A helical minibinder against an ABM domain protein

A serine in a surface loop is the most distinctive residue of this site, offering a small polar group just ahead of a methionine and a pair of prolines. The target is an ABM domain-containing protein from Actinomycetota, and the sequence may be one domain of it. Structures and binding effects were all computed, and none was measured.

Target: MHAVVFQVDLKEGQEEKQVREELDQLIGFVETLPGFVRGTWVNDGRRGLSLVFFESEEAARNVAAGASMPPDSTVTLRSVDVYEVWGEAPR

Starting binder: MRRSRREIVREATREARRVLRDARRLRRERARRRGLSRRELAREGAIIDILMLFLLFWLRYKAGRSKDPERAAVRILRSYAEELRELLQ

Folding the sequences together gives this model.
């Protein structure tokens, strides 16, 4: 199992409501990606971080390489990184 | 206005499929130039497929709710066409 870790910055002047609405739609879409297992999306009001888990390294690396944001998204994509899952709790 | 938001998104989806065909052609040409292995070709194809899934999602969500759906769709399509070309360099 591998995680894709997305880090984003909220664009200046974006309303939280619009950011949350976009995220809700994006989550519904991300759930349909090949090899998706689960995800957790967190945000401190300025920056977002998500861990999106995939069945295999290949699935995770394909998503990491292919994922993108349109020019008018509510956030700027800062980084995308792939990690192998070494543990989780609860089990 | 003659075209609905739904019709504009449908036309943009058709254009996205054309972009995919062009990307697949460029991928084959690139593979010939660089001697890519079967595994490398399969991986690039999978990455392009993921990018296309994101393109179709953003077209439906952003263009479908825009005040100017046609302009939104064009902006999204141009952005993704550039990304595909960069990916295939």
């Amino acid at each position: 199992m591998h995680a894709v870790v997305f880090q984003v910055d909220l664009k200046e002047g974006q309303e939280e409501k619009q950011v949350r609405e976009e995220l809700d739609q994006l989550i519904g879409f991300v759930e349909t990606l090949p090899g998706f297992v689960r995800g957790t999306w967190v945000n401190d009001g300025r920056r977002g971080l998500s861990l999106v888990f995939f069945e295999s390294e290949e699935a995770a690396r394909n998503v990491a390489a292919g994922a993108s944001m349109p020019p008018d998204s509510t956030v700027t994509l800062r980084s995308v990184d792939v990690y192998e899952v070494w543990g989780e709790a609860p089990r | 206005m003659r075209r609905s938001r739904r019709e504009i998104v449908r036309e943009a989806t058709r254009e996205a499929r054309r972009v995919l065909r062009d990307a697949r052609r460029l991928r084959r040409e690139r593979a010939r130039r660089r001697g890519l292995s079967r595994r490398e070709l399969a991986r690039e194809g999978a990455i392009i497929d993921i990018l296309m899934l994101f393109l179709l999602f953003w077209l439906r969500y952003k263009a479908g709710r825009s005040k100017d759906p046609e302009r939104a769709a064009v902006r999204i399509l141009r952005s993704y066409a550039e990304e595909l070309r960069e990916l295939l360099q």

The 89-residue binder began with helix 2 lying across the target's Leu26, Phe29, Leu33 and Val63, and helix 3 meeting the loop at that serine, Ser68. Each variant was made from the best design so far, the template, and compared with it.

The V74L variant was predicted to bind on par with the template. Neither valine nor leucine at this position in the binder's helix 3 made a steady contact with the target.

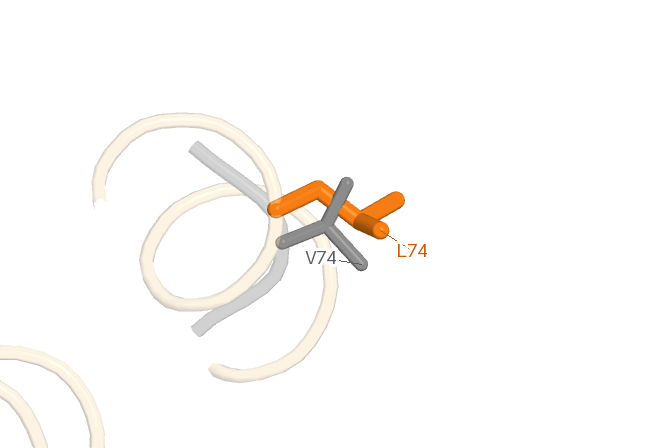
V74L, with no target residue close enough to draw; in close-ups the old side chain is gray, the new one orange and target residues blue. Only one of the repeated predictions is pictured each time, with dashes for its possible hydrogen bonds; the description keeps to bonds found in a majority of the models.

Y61T also bound about the same in the model. The helix 2 tyrosine had rested against the target's Glu22 and Gln25, whereas the shorter threonine reached only Gln25. The ring's contact with Glu22 seemed dispensable.

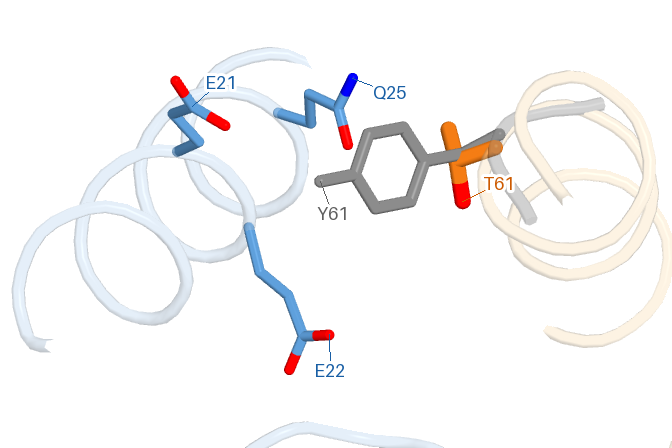
Y61T with the target's Glu21, Glu22 and Gln25.

K62N+S79H looked like an improvement in predicted binding and became the template. In helix 2, asparagine gave up the lysine's salt bridge to the target's Glu22 and its hydrogen bond to the Asp72 backbone, though it still touched Asp72. In helix 3, serine had met only the target's Pro71, while histidine lay along Met69, Pro70 and Pro71 and hydrogen-bonded to Ser68. The binder's Arg75 also gained a salt bridge to the target's Asp72. Fuller coverage of the loop may explain the gain, but the mutations were not tested separately.

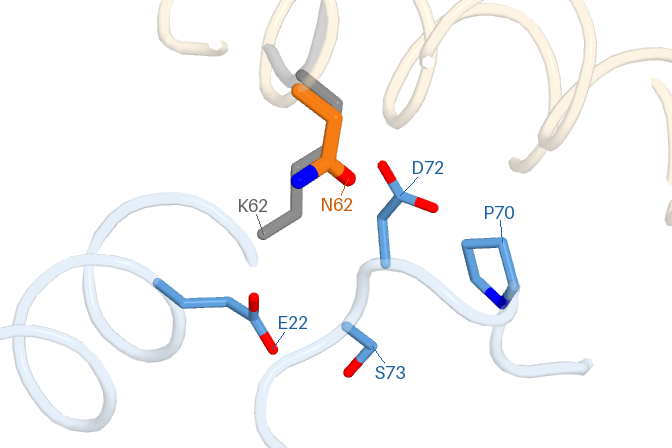
K62N with the target's Glu22, Pro70, Asp72 and Ser73.

For I50L+Y80Q, the prediction was weaker binding. Isoleucine in helix 2 had touched the target's Pro34, Asn62, Val63 and Gly66, and leucine kept only Asn62 and Val63. Glutamine in helix 3 lost the tyrosine's hydrogen bond to the backbone of target Ser68 and found no steady partner. Either loss could have been responsible.

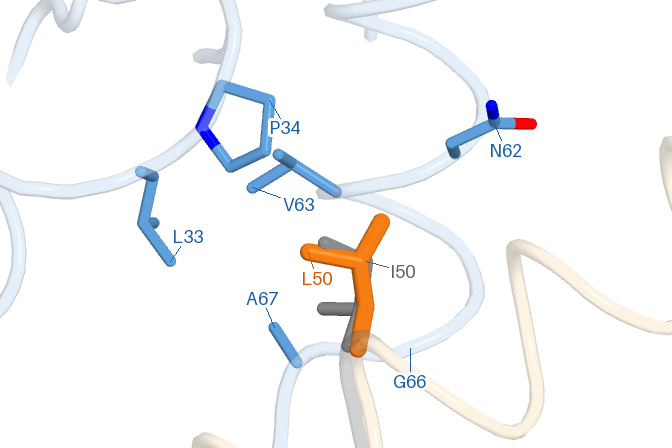
I50L with the target's Leu33, Pro34, Asn62, Val63, Gly66 and Ala67.

R43K+Y80H moved computed binding in neither direction. Arginine in helix 2 had only grazed the target's Arg61, Asn62 and Ala65, and lysine grazed Asn62. Histidine at binder position 80 sat against the target's Ser68 and hydrogen-bonded to it, suggesting that another polar ring could stand in for tyrosine.

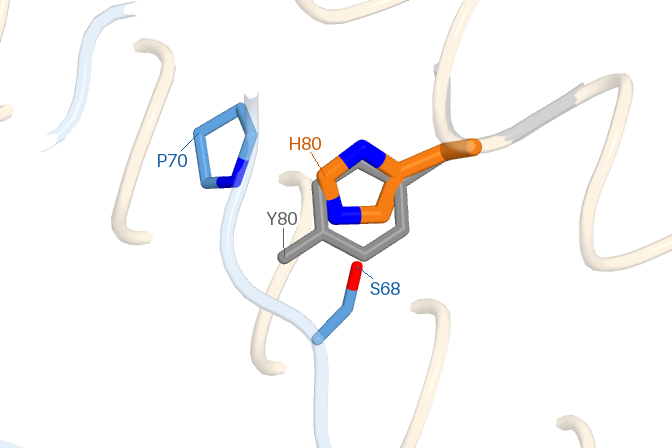
Y80H with the target's Ser68 and Pro70.

With M52A+I76T, predicted affinity rose, and both mutations were carried forward. Binder position 52, in helix 2, had no steady target contact before or after, and threonine in helix 3 lost the isoleucine's contact with the target's Pro70. The binder's Trp58 regained an earlier contact with target Leu26, but its Ile47 and Leu51 lost touch with Asn62 and Gly66, respectively. The contacts did not readily explain this gain.

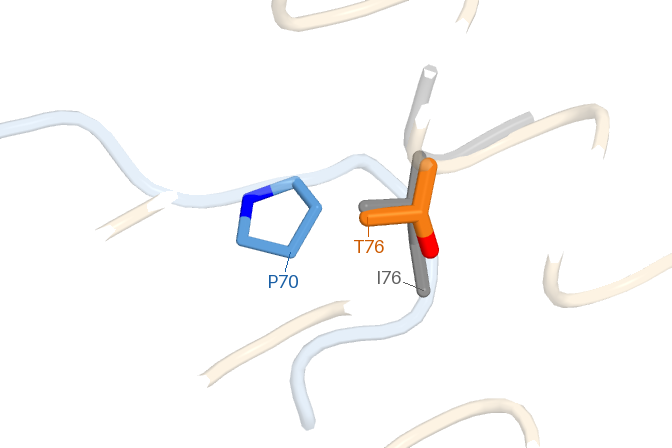
I76T with the target's Pro70.

The R43W+L51D variant was expected to bind far more weakly than the template. Tryptophan only brushed the target's Asn62. Leucine in helix 2 had been in marginal contact with the target's Gly66, and aspartate was equally marginal at Gly66 and Ser68. So little changed that the contacts left the drop unexplained. Taking a carboxylate partly out of water with no compensating partner could have been costly, although the tryptophan may have contributed.

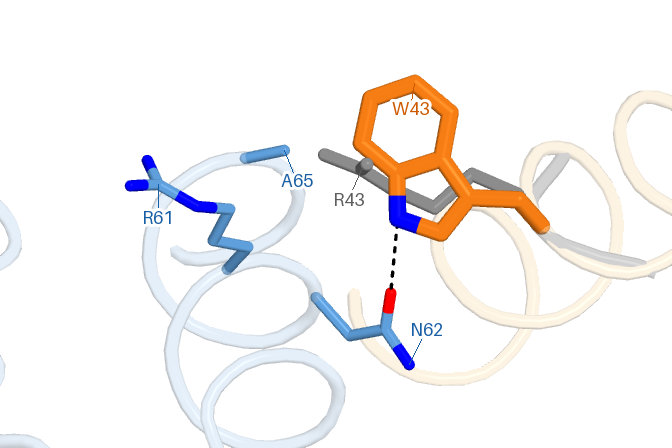
R43W with the target's Arg61, Asn62 and Ala65.

A46S bound about as well as the template in the model. Alanine and serine both just skimmed the target's Asn62 from helix 2, and the added hydroxyl formed no steady hydrogen bond to the target.

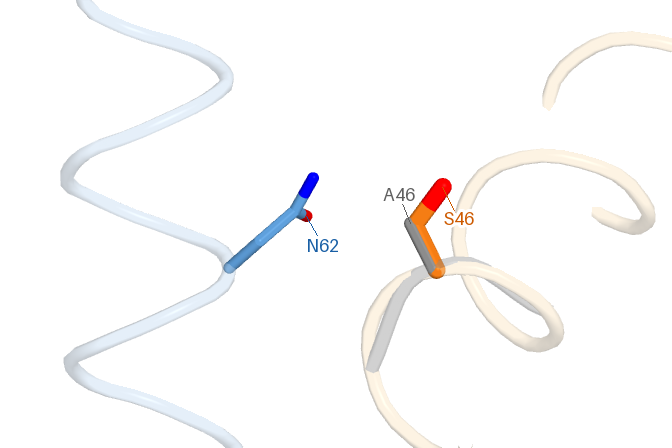
A46S with the target's Asn62.

H79F looked like a wash for predicted binding. The binder's histidine had hydrogen-bonded to the target's Ser68 and the Met69 backbone. Phenylalanine could do neither, but it covered Ser68, Met69, Pro70 and Pro71. Aromatic rings stack well against prolines, so a flat surface here may have mattered more than those particular hydrogen bonds.

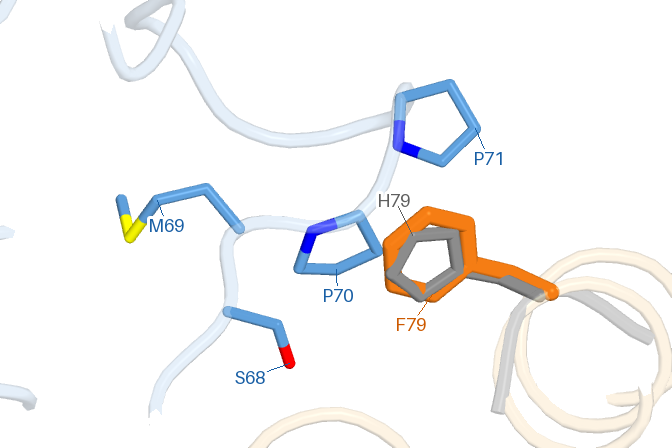
H79F with the target's Ser68, Met69, Pro70 and Pro71.

For L36Y, the computed result was unchanged binding. This position in a binder loop stayed clear of the target with either side chain. A salt bridge appeared elsewhere, between binder Arg65 and target Glu21, without evident benefit.

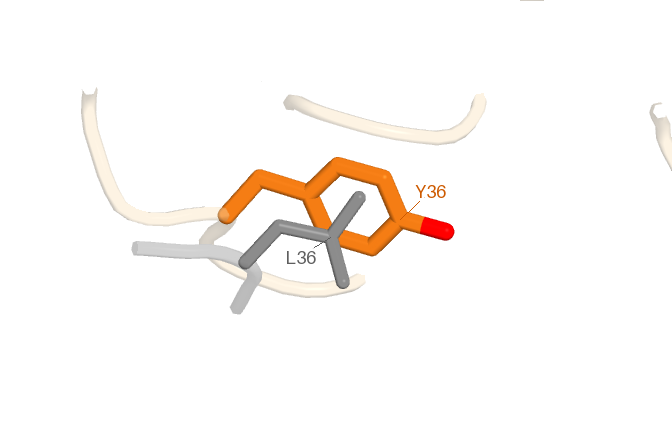
L36Y, with no target residue close enough to draw.

I50Y+Y80L sent predicted binding sharply downward. Tyrosine at binder position 50 kept the target's Pro34, Asn62 and Val63 but lost Gly66, while leucine at 80 could not hydrogen-bond to Ser68 and made no steady contact. The binder's Trp58 also lost target Leu26. The ring may have fitted poorly in the isoleucine's space, but as with I50L+Y80Q, its effect could not be separated from losing the Tyr80 anchor.

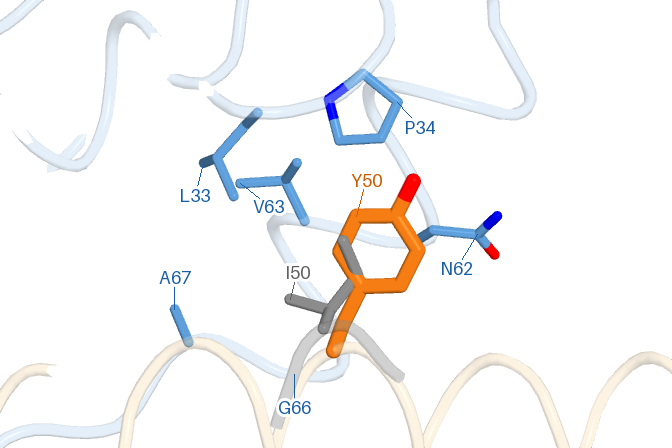
I50Y with the target's Leu33, Pro34, Asn62, Val63, Gly66 and Ala67.

With R75Y+Y80R, modelled affinity fell steeply. Tyrosine at 75, in helix 3, touched the target's Pro71 and Asp72 but forfeited the arginine's salt bridge to Asp72. Arginine at 80 hydrogen-bonded to the target's Ser68 and Gly66 backbone, while the binder's His79 lost its bonds to the loop. The missing charge pair was a plausible cause, as was a flexible arginine replacing a ring. Keeping a hydrogen bond from position 80 was evidently not enough.

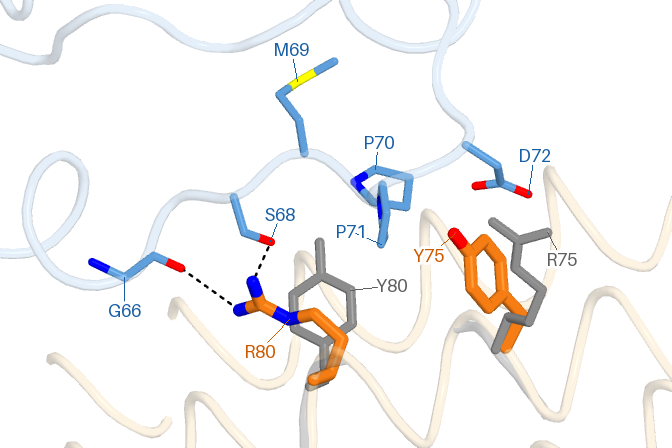
R75Y+Y80R with the target's Gly66, Ser68, Met69, Pro70, Pro71 and Asp72.

The L51Y variant was predicted to bind more weakly than the template. Where the binder's leucine had grazed the target's Gly66, tyrosine pressed against Ser68. The binder's His79 then lost its hydrogen bonds to the loop and its contact with target Met69. The bulky ring probably disturbed the way helix 3 met the loop.

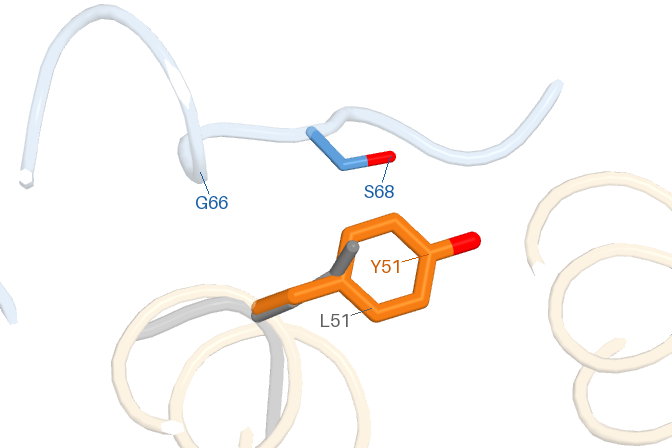
L51Y with the target's Gly66 and Ser68.

L51I bound better in the model and became the template. Isoleucine turned the leucine's glancing contact with target Gly66 into a firm one. The binder's Glu83 gained a hydrogen bond to target Ser68, although its Ile50 lost Pro34. Glycine leaves the backbone exposed, and a nonpolar side chain branching close to its own helix may have suited that shallow surface better than leucine, aspartate or tyrosine.

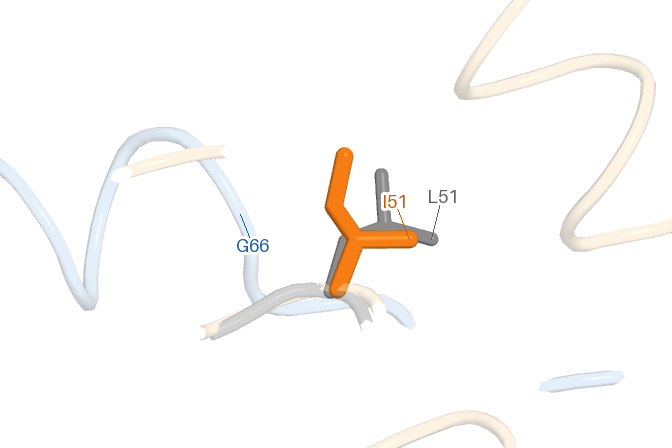
L51I with the target's Gly66.

L53A looked neutral for predicted binding. The helix 2 leucine had touched the target's Phe29 and Leu33, and alanine kept only Phe29. The binder's neighboring Phe54 covered both, which may have made the extra bulk unnecessary.

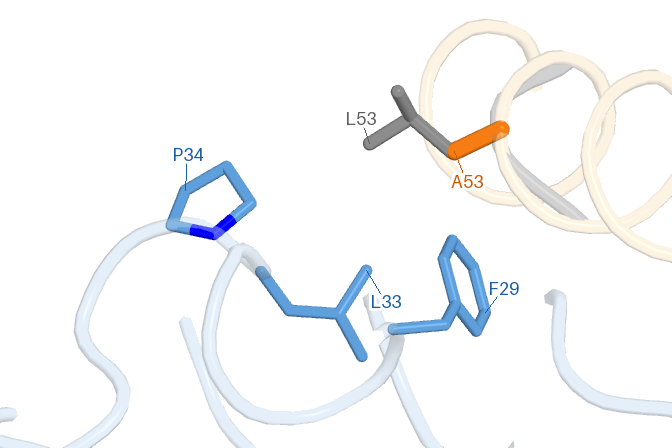
L53A with the target's Phe29, Leu33 and Pro34.

For Y61K+E83Y, the prediction was weakened binding. Lysine formed a salt bridge to the target's Glu22 but gave up Gln25. Tyrosine in helix 3 traded the glutamate's hydrogen bond to target Ser68 for bonds to the Ala65 and Ala67 backbone, and lay against Gly66 and Ser68. Meanwhile, binder Trp58 lost target Leu26, and binder His79 lost its bond to the Met69 backbone. The new polar contacts apparently did not repay these losses, though neither mutation could be singled out.

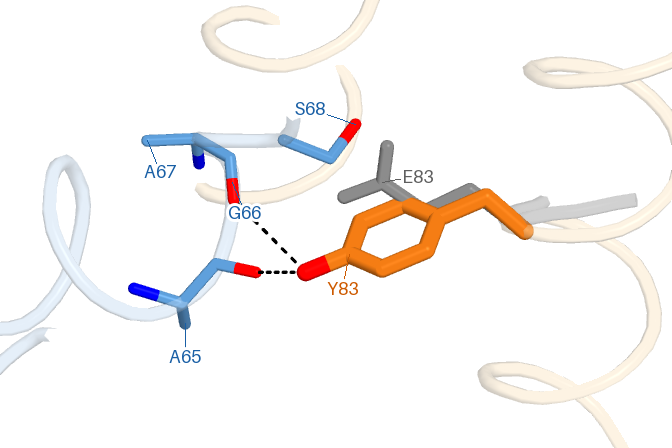
E83Y with the target's Ala65, Gly66, Ala67 and Ser68.

With R78E, computed affinity stayed where it was. Neither side chain at this helix 3 position engaged the target steadily, which probably explained why reversing the charge made little difference.

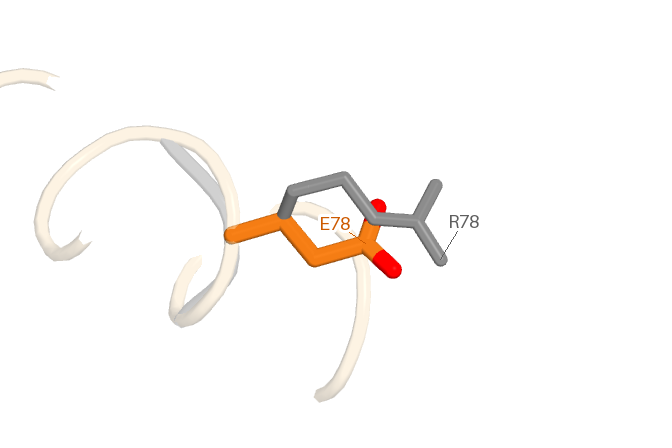
R78E, with no target residue close enough to draw.

The best design therefore carried L51I+M52A+K62N+I76T+S79H. It was predicted to bind far better than the starting binder, and its interface was modelled with confidence.

Final binder: MRRSRREIVREATREARRVLRDARRLRRERARRRGLSRRELAREGAIIDIIALFLLFWLRYNAGRSKDPERAAVRTLRHYAEELRELLQ

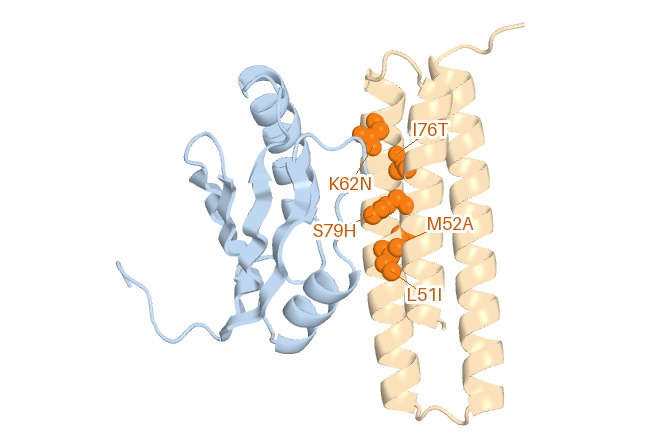
The final complex, with the target pale blue, the binder pale orange and side chains that differ from the start as orange spheres.

Taken together, the predictions favored a nonpolar helix face over the target's Leu26, Phe29 and Leu33. The binder's Phe54, Phe57 and Trp58 supplied it, with Trp58 also reaching target Met69 and Pro70, although none of them was mutated. Beside the target's Val63 and Gly66, the favored side chains were compact and branched, with isoleucine at binder positions 50 and 51 and the cleaner evidence at 51.

Along the target's loop, the predictions favored a ring at binder position 79, either histidine or phenylalanine, over Pro70 and Pro71, and a hydrogen-bonding ring at 80, either tyrosine or histidine, beside Ser68. The best design also kept Glu83 bonded to target Ser68 and Arg75 paired with target Asp72, though both were changed only alongside other mutations. Binder positions 53 and 61 tolerated smaller side chains, and a salt bridge to target Glu22 was not needed. The predictions argued against a bulky ring at 51 and, less cleanly, against an acid there, a ring at 50 or a non-aromatic residue at 80. They gave no reason to add new polar contacts at the expense of those already holding the loop.